The target was the hydrogenase maturation factor HypA from Rhodobacterales.

Target sequence: MHEMALAEAVVRIVTDKARSAGAERIVRVRLEIGALAHVEPAALSFAFEAVTPGSPAAGAALEIDRAPGRARCDTCASTVEIDRLGEACPVCGGVGLRVLSGDELRVKDMEVG

Starting binder sequence: QIPSDKYVEGEAFTEKIDGKTFLFAKLLDKDGNIEVMPPLVVPKKMLEEYPSLFESLDEMTPNQLYRFYKSLEKKIAAQ

Modelled complex:
């Protein structure tokens, strides 16, 4: 549960991207959060609002999209969507799902003013 | 602006007293002054909305604690 630190990292990333684009103000940031990433969206939104004052992202809107977890079943070779680690395969009921994606956070895009 | 690294240490915790949850915090600045923040009565809905923030108080840096406290204070006052 590292939402304050994560928000600070997001602000650094988007500030660097804005500077590279020659912009001084960030109006909106859109994140994609994997379902398996152990991040509470409401807590991250609170943290973002708390850490942005005094930065180019002050007052910026934060939008968070969910990305589903995806995994490969070792038993039936299906690729499946999962919402949490440790689920059984929804196709065959087997254990041994190997995570392919949905375990990270990324900046999808941003809007500068 | 973002405050400089004014605070070198900080601690915060919650305690339930008579059915209300209080956030206690204090911060130590570079000059050795201790700032004891006024305790905040945290609404139950906020505890339920951001549980991971309240569970990670001891993982926050002093600057993060200060910003968390001030943002929470502002949101409570706006109710």
């Amino acid at each position: 549960m590292h939402e304050m630190a994560l928000a600070e990292a997001v602000v650094r990333i988007v500030t660097d991207k804005a500077r590279s684009a020659g912009a001084e103000r960030i109006v909106r940031v859109r994140l994609e959060i994997g379902a398996l990433a152990h991040v509470e969206p409401a807590a991250l939104s609170f943290a973002f609002e708390a850490v942005t004052p005094g930065s180019p992202a002050a007052g910026a809107a934060l939008e968070i999209d969910r990305a589903p977890g995806r995994a490969r079943c070792d038993t039936c070779a299906s690729t499946v969507e999962i919402d949490r680690l440790g689920e059984a395969c929804p196709v065959c009921g087997g254990v041994g799902l190997r995570v392919l994606s949905g375990d990270e956070l990324r900046v999808k895009d941003m809007e500068v003013g | 602006q973002i405050p400089s690294d004014k605070y070198v240490e900080g601690e915060a915790f919650t305690e339930k007293i008579d059915g209300k949850t209080f956030l206690f915090a204090k911060l130590l600045d570079k000059d050795g002054n201790i700032e004891v923040m006024p305790p905040l009565v945290v609404p139950k809905k906020m505890l339920e909305e951001y549980p991971s923030l309240f569970e990670s108080l001891d993982e926050m840096t002093p600057n993060q604690l200060y910003r968390f406290y001030k943002s929470l204070e502002k949101k409570i006052a706006a109710q």

Every structure and binding effect described here was predicted by computation, not measured.

The first candidate put valine in place of the binder's Met60 and phenylalanine in place of its Gln64. Both original residues lay against the target's Met4, and the glutamine also packed against and hydrogen-bonded to the target's Glu8. The pair was predicted to impair binding severely, so the starting design remained the current lead. No reliable pose emerged. Valine has less reach than methionine and phenylalanine cannot replace that hydrogen bond, so either could have been responsible.

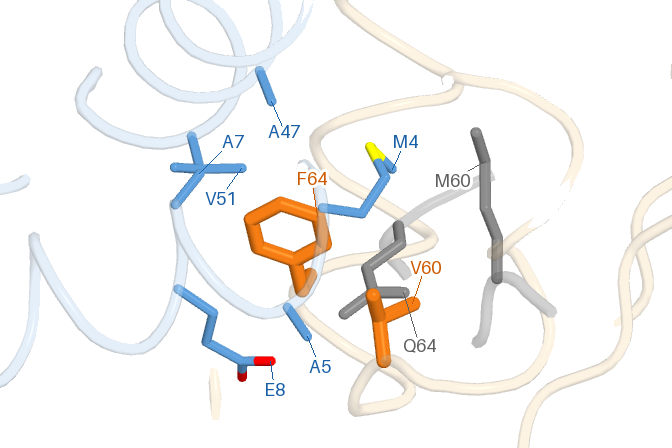
Valine at 60 and phenylalanine at 64 near the target's Met4 and Glu8, with old side chains gray, new ones orange and target residues blue. In every panel, a dashed line is a polar contact in that particular model; a bond that most other predictions lack is treated as absent in the text.

Next came valine in place of Ile2, a loop residue with no steady target contact, and phenylalanine in place of Leu72, which packed against the target's Phe46 from the binder's third helix. The predicted effect was negative. Val2 made no lasting contact either, and Phe72 still met the target's Phe46, so the contacts did not explain the loss.

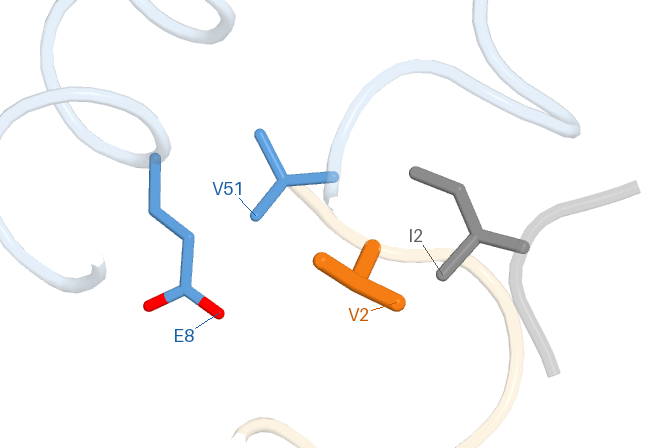
Valine at 2 with the target's Glu8 and Val51, the old binder overlaid on the new pose.

Asparagine in place of Ile2 changed that same uninvolved residue on its own. This was predicted to be neutral, and the lead was unchanged. Asn2 only grazed the target's Val51, while the binder's Glu59 picked up a contact with the target's Met1. Position 2 apparently contributed little to the interface.

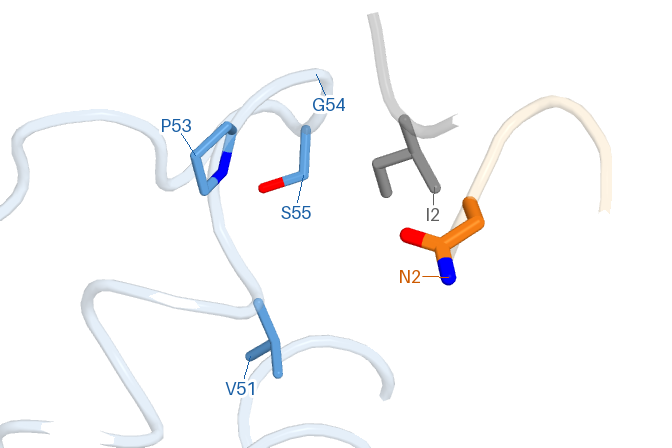
Asparagine at 2 near the target's Val51, Pro53 and Gly54.

Another candidate combined glycine in place of Ser52 with histidine in place of Ser71. In the second helix, Ser52 had touched the target's Met1 and hydrogen-bonded to its Glu3 and Glu40; in the third, Ser71 had rested on the target's Phe46 and Ala50. This design was predicted to bind more weakly. His71 added a hydrogen bond to the target's Glu49, but Gly52 merely brushed the target's Ala43, and the binder's Leu53 lost part of its packing. Removing a hydroxyl suited to the target's acidic groups may have outweighed anything histidine offered.

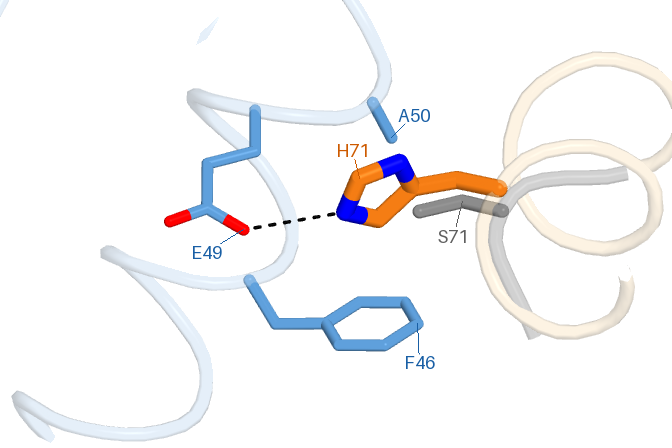
Histidine at 71 with the target's Phe46, Glu49 and Ala50.

Leucine in place of Pro51 was then paired with valine in place of Ser56, both in the second helix. The proline had packed against the target's Glu40, and the serine had scarcely reached its Met1. The predicted effect was strongly negative, and the complex could not be modelled with confidence. Larger hydrophobic groups may have fitted poorly at this polar edge, though their effects could not be separated.

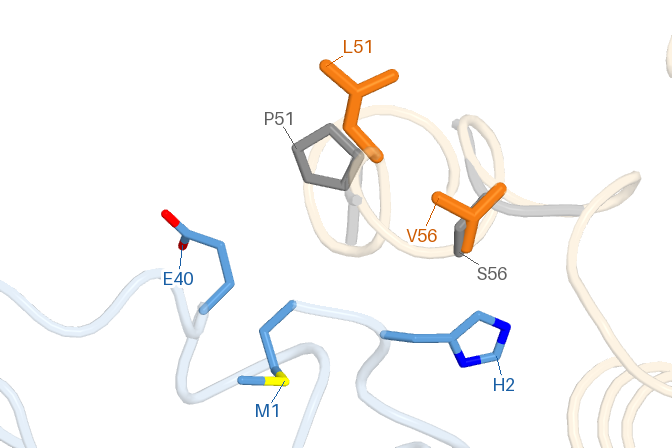
Leucine at 51 and valine at 56 near the target's Met1, His2 and Glu40.

Phenylalanine in place of Leu53 altered a side chain nestled among the target's Met4, Ala43 and Phe46. This single substitution was predicted to be highly deleterious. The ring reached the same partners, but the binder's Pro51 came away from the target's Glu40, and its Ser52 lost hydrogen bonds to the target's Glu3 and Glu40. The extra bulk probably displaced the second helix, preserving hydrophobic contact at the expense of polar contacts next door.

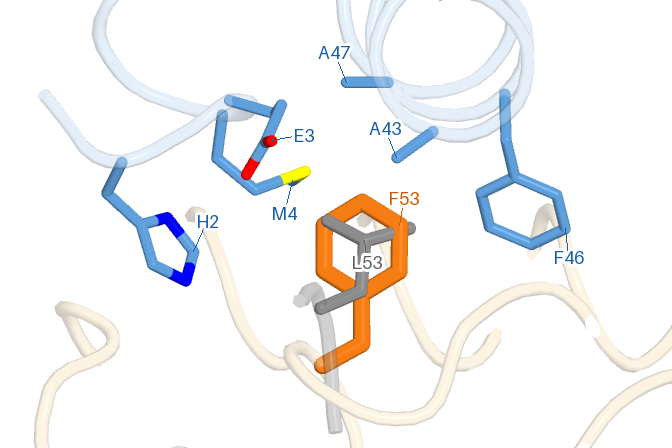
Phenylalanine at 53 among the target's Met4, Ala43 and Phe46.

The following candidate had glutamine in place of Arg67, a third-helix residue that packed on the target's Ala50 and Val51 and hydrogen-bonded to the backbone of its Ala50 and Pro53. The substitution was predicted to impair binding. Gln67 kept the packing but not the hydrogen bonds. Arginine's length and guanidinium group likely let it reach backbone carbonyls at the end of the target's helix.

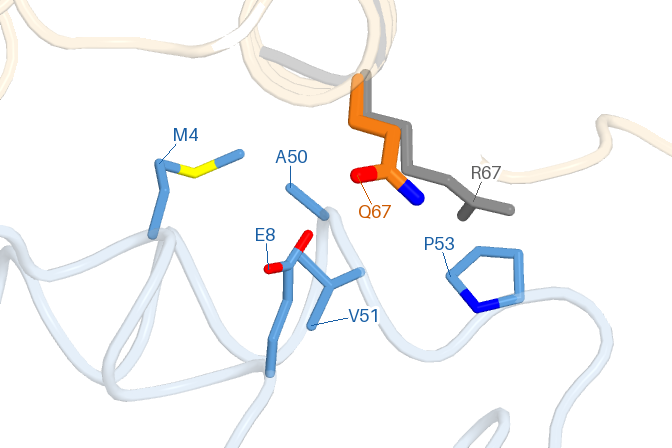
Glutamine at 67 near the target's Ala50, Val51 and Pro53.

Asparagine in place of the binder's Glu49 came with leucine in place of Ser71. The glutamate, in the first helix, had lightly touched the target's Glu40 and Ala42, and the serine had sat on the target's Phe46 and Ala50. Together they were predicted to improve binding, and this candidate became the current lead. Asn49 stayed peripheral, while Leu71 kept the serine's partners and also reached the target's Glu49. Better coverage of a largely nonpolar surface was a plausible reason, although neither substitution was tested alone.

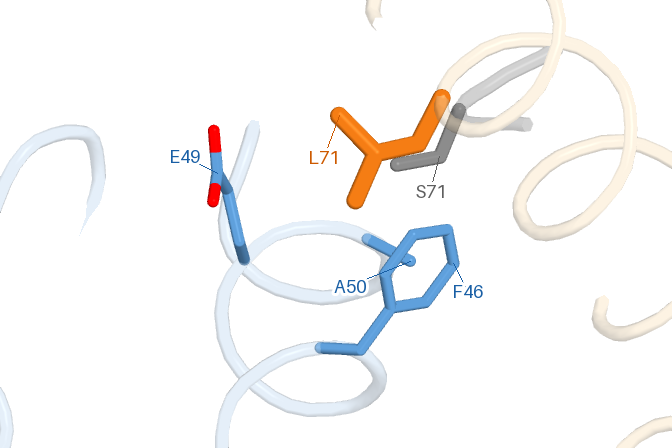
Leucine at 71 with the target's Phe46, Glu49 and Ala50.

On this new background, glutamate went in place of Met60, which touched the target's Met4, and valine in place of Leu71, which covered its Phe46, Glu49 and Ala50. Binding was predicted to be far weaker, with no dependable pose. A charge beside the target's methionine could have been costly, as could a beta-branched residue within a helix.

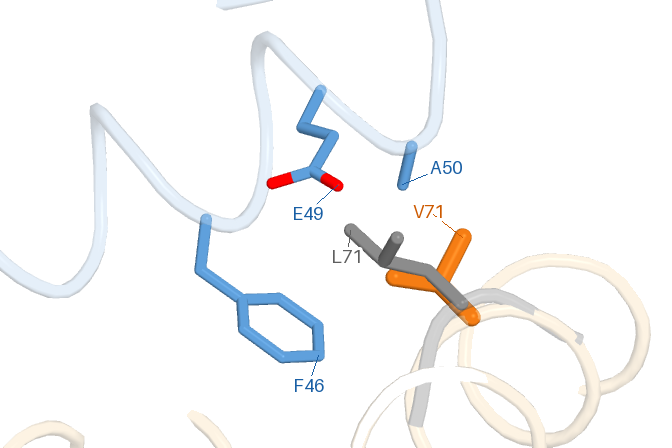
Valine at 71 near the target's Phe46, Glu49 and Ala50.

Tyrosine in place of Leu71, by itself, presented an aromatic ring to that same patch. It was predicted to be deleterious. Tyr71 retained the leucine's partners and the binder's Phe68 gained contact with the target's Met4, but Arg67 stopped packing on the target's Ala50, and Lys75 lost its salt bridge to the target's Glu49. The large ring may have crowded these neighbours, each a helical turn away.

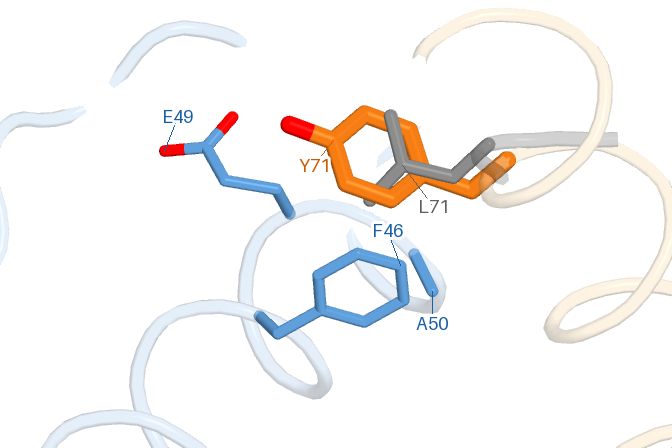
Tyrosine at 71 with the target's Phe46, Glu49 and Ala50.

Tyrosine in place of Phe68 was tried with serine in place of Leu71; both outgoing residues packed on the target's Phe46. The combination was predicted to impair binding greatly and yielded no trustworthy pose. Since the starting design had docked with serine at 71, suspicion fell on the tyrosine, whose hydroxyl may have been hard to accommodate in a nonpolar contact.

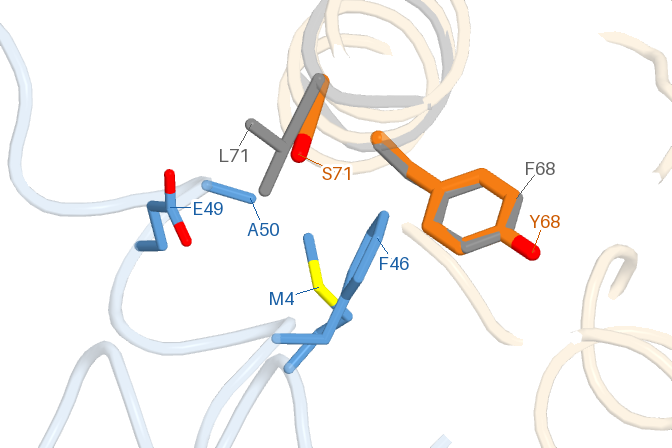
Tyrosine at 68 and serine at 71 near the target's Met4 and Phe46, the variant overlaid on the earlier pose.

One candidate carried alanine in place of both Pro51, which met the target's Glu40, and Leu71, which spanned its Phe46, Glu49 and Ala50. Binding was predicted to be essentially unchanged, and the current lead was kept. Ala51 had no steady contact and the binder's Ser52 lost a hydrogen bond to the target's Glu40, while Ala71 still touched the target's Phe46 and Ala50. A small, helix-friendly residue seemed adequate at 71, which cautioned against attributing much to leucine's size.

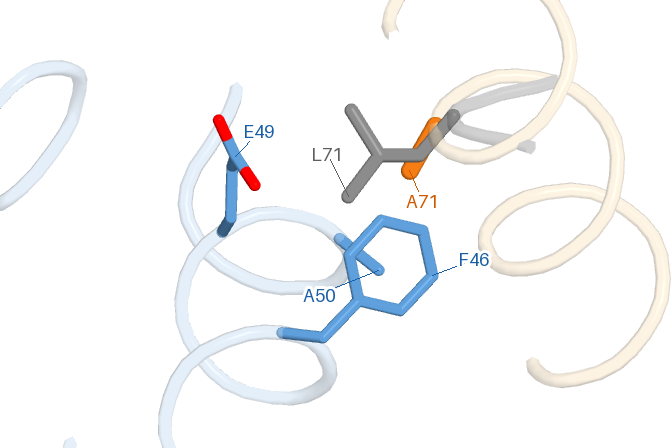
Alanine at 71 with the target's Phe46, Glu49 and Ala50.

Tyrosine in place of Gln64 was combined with serine in place of Phe68. The glutamine had engaged the target's Met4 and Glu8, and the phenylalanine its Phe46. A large negative effect was predicted, and no convincing complex formed. Serine probably left a hydrophobic gap, while tyrosine may have been too bulky to reproduce the glutamine's hydrogen bond.

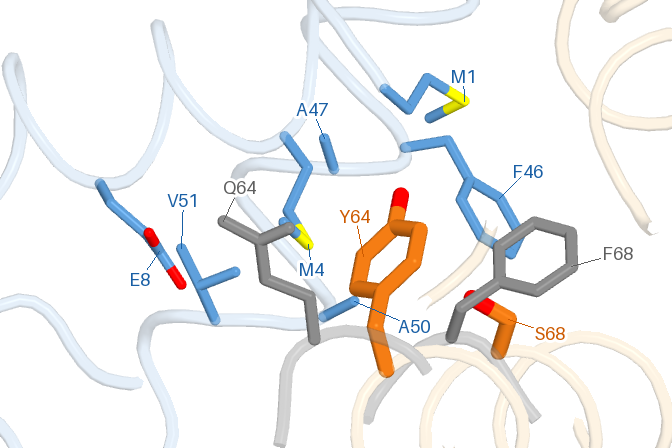
Tyrosine at 64 and serine at 68 near the target's Met4, Glu8 and Phe46.

Phenylalanine in place of Arg67 then accompanied tyrosine in place of Leu71. In the current lead, the arginine hydrogen-bonded to the backbone of the target's Ala50, Val51 and Pro53, and the leucine lay over its Phe46, Glu49 and Ala50. This candidate was predicted to bind much more weakly, and its placement was uncertain. Tyrosine had already been unfavorable alone, and losing the arginine's hydrogen bonds likely compounded the problem.

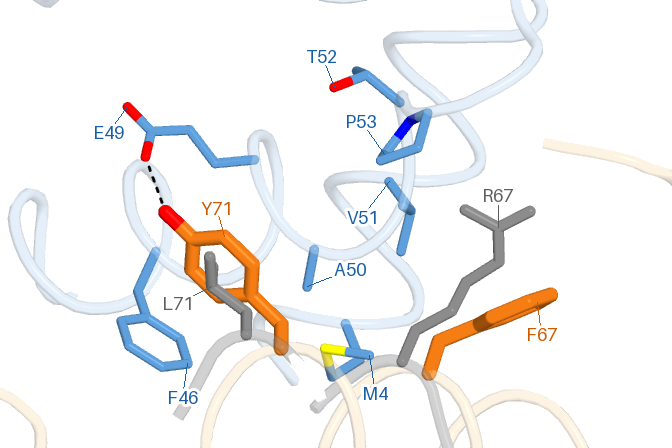
Phenylalanine at 67 and tyrosine at 71 near the target's Phe46, Ala50, Val51 and Pro53.

At the binder's N-terminus, tryptophan was introduced in place of Gln1, which by then only skimmed the target's Gly54. The substitution was predicted to be beneficial and was carried forward into the current lead. Trp1 packed against the target's Thr15, Gly54, Ser55 and Pro56. Its broad indole ring apparently extended the interface onto a surface that glutamine had left mostly unused.

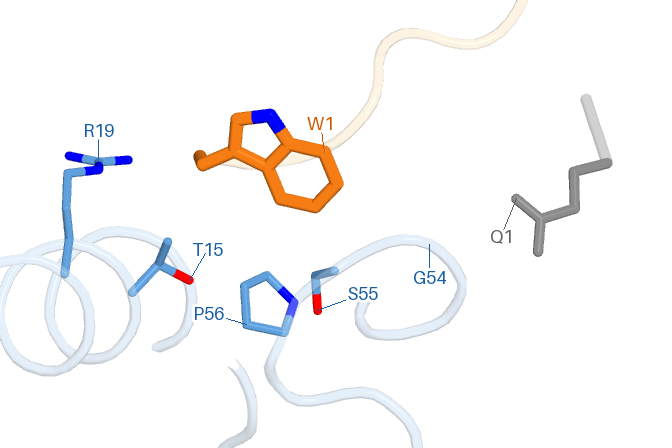
Tryptophan at 1 with the target's Thr15, Gly54, Ser55 and Pro56, the old binder overlaid on the new pose.

The next candidate put lysine in place of Leu53, which contacted the target's Met4, Ala43 and Phe46, and proline in place of Lys75, which formed a salt bridge with the target's Glu49. These substitutions were predicted to be severely deleterious, and no credible pose was found. Either could have sufficed: lysine brought charge to a hydrophobic site, while proline removed the salt bridge and may have distorted the third helix.

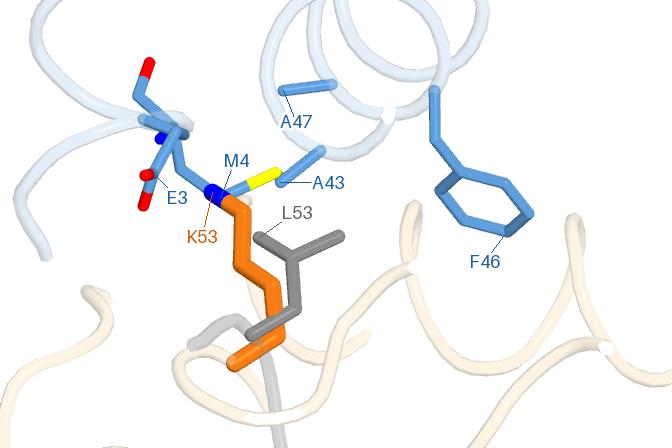
Lysine at 53 near the target's Met4, Ala43 and Phe46, the variant overlaid on the earlier pose.

Lysine in place of Phe13 came with glutamate in place of Asn49, restoring the binder's original residue there. Phe13, in the first strand, had no steady target contact, and Asn49 just brushed the target's Glu40 and Ala42. The candidate was predicted to bind more tightly and took over as the current lead. Neither position gained a contact, and Arg67 lost its packing on the target's Val51, so the interface offered no explanation. The result did suggest that asparagine had not been essential to the earlier gain.

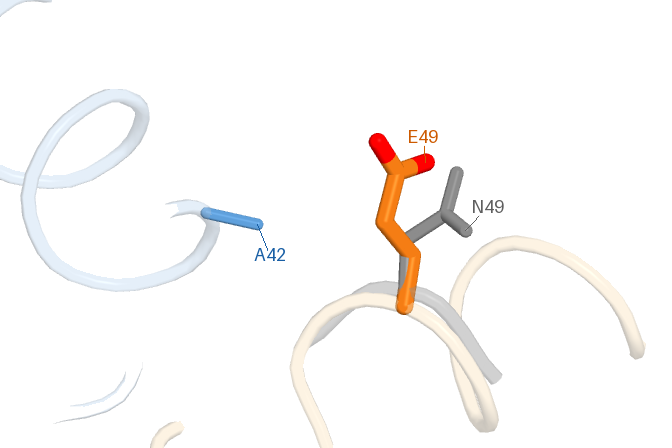
Glutamate at the binder's position 49 near the target's Ala42.

Methionine in place of Leu53 was paired with glutamine in place of Glu59. The leucine packed among the target's Met4, Ala43 and Phe46, and the glutamate, in a loop, lay against and hydrogen-bonded to the target's His2. The predicted effect was negative, so neither was retained. Met53 no longer reached the target's Phe46, and Gln59 hardly touched its His2. Both leucine's branched shape and the carboxylate may have mattered.

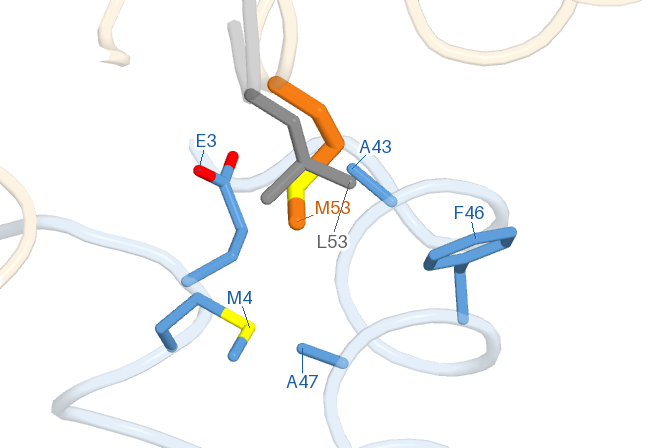
Methionine at 53 near the target's Met4, Ala43 and Phe46.

The best design overall therefore had tryptophan in place of Gln1, lysine in place of Phe13 and leucine in place of Ser71. It was predicted to bind far more tightly than the starting design, with a confidently modelled interface in which Trp1 now lay against the target's Glu8, Val11, Arg12, Thr15 and Ser55.

Final binder sequence: WIPSDKYVEGEAKTEKIDGKTFLFAKLLDKDGNIEVMPPLVVPKKMLEEYPSLFESLDEMTPNQLYRFYKLLEKKIAAQ

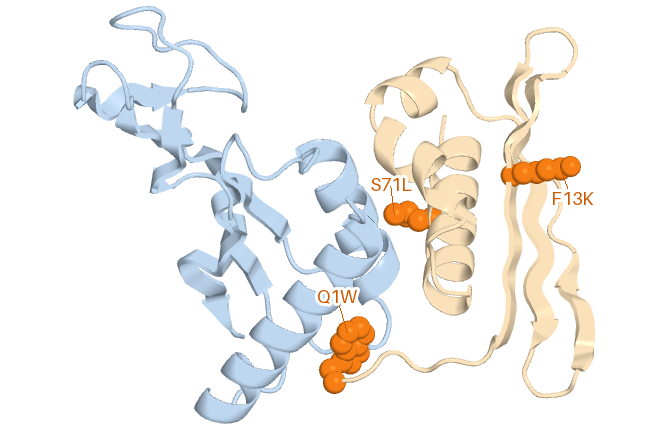
The final complex, with the target pale blue, the binder pale orange and side chains that differ from the start as orange spheres.

For this target, the predictions favored a closely fitted hydrophobic centre over its Met4, Ala43, Phe46 and Ala50. The binder supplied this through Tyr50, Leu53, Met60, Phe68, Leu71 and Leu72. Leucine was preferred at 53, and leucine or alanine served at 71. Phenylalanine at 53 and tyrosine at 71 were each unfavorable alone, whereas tryptophan helped at position 1, on the edge of the interface.

Around that centre, the predictions favored retaining polar partners: Ser52 for the target's Glu3 and Glu40, Glu59 for its His2, Gln64 for its Glu8, Lys75 for its Glu49, and Arg67 for the backbone near its Pro53. Only the arginine was tested in isolation. The changes to avoid were extra bulk in the centre and loss of the arginine's reach, and, less certainly because they came in pairs, charged or polar groups at 53, 60 or 68, aromatic rings at 64, and proline in the third helix.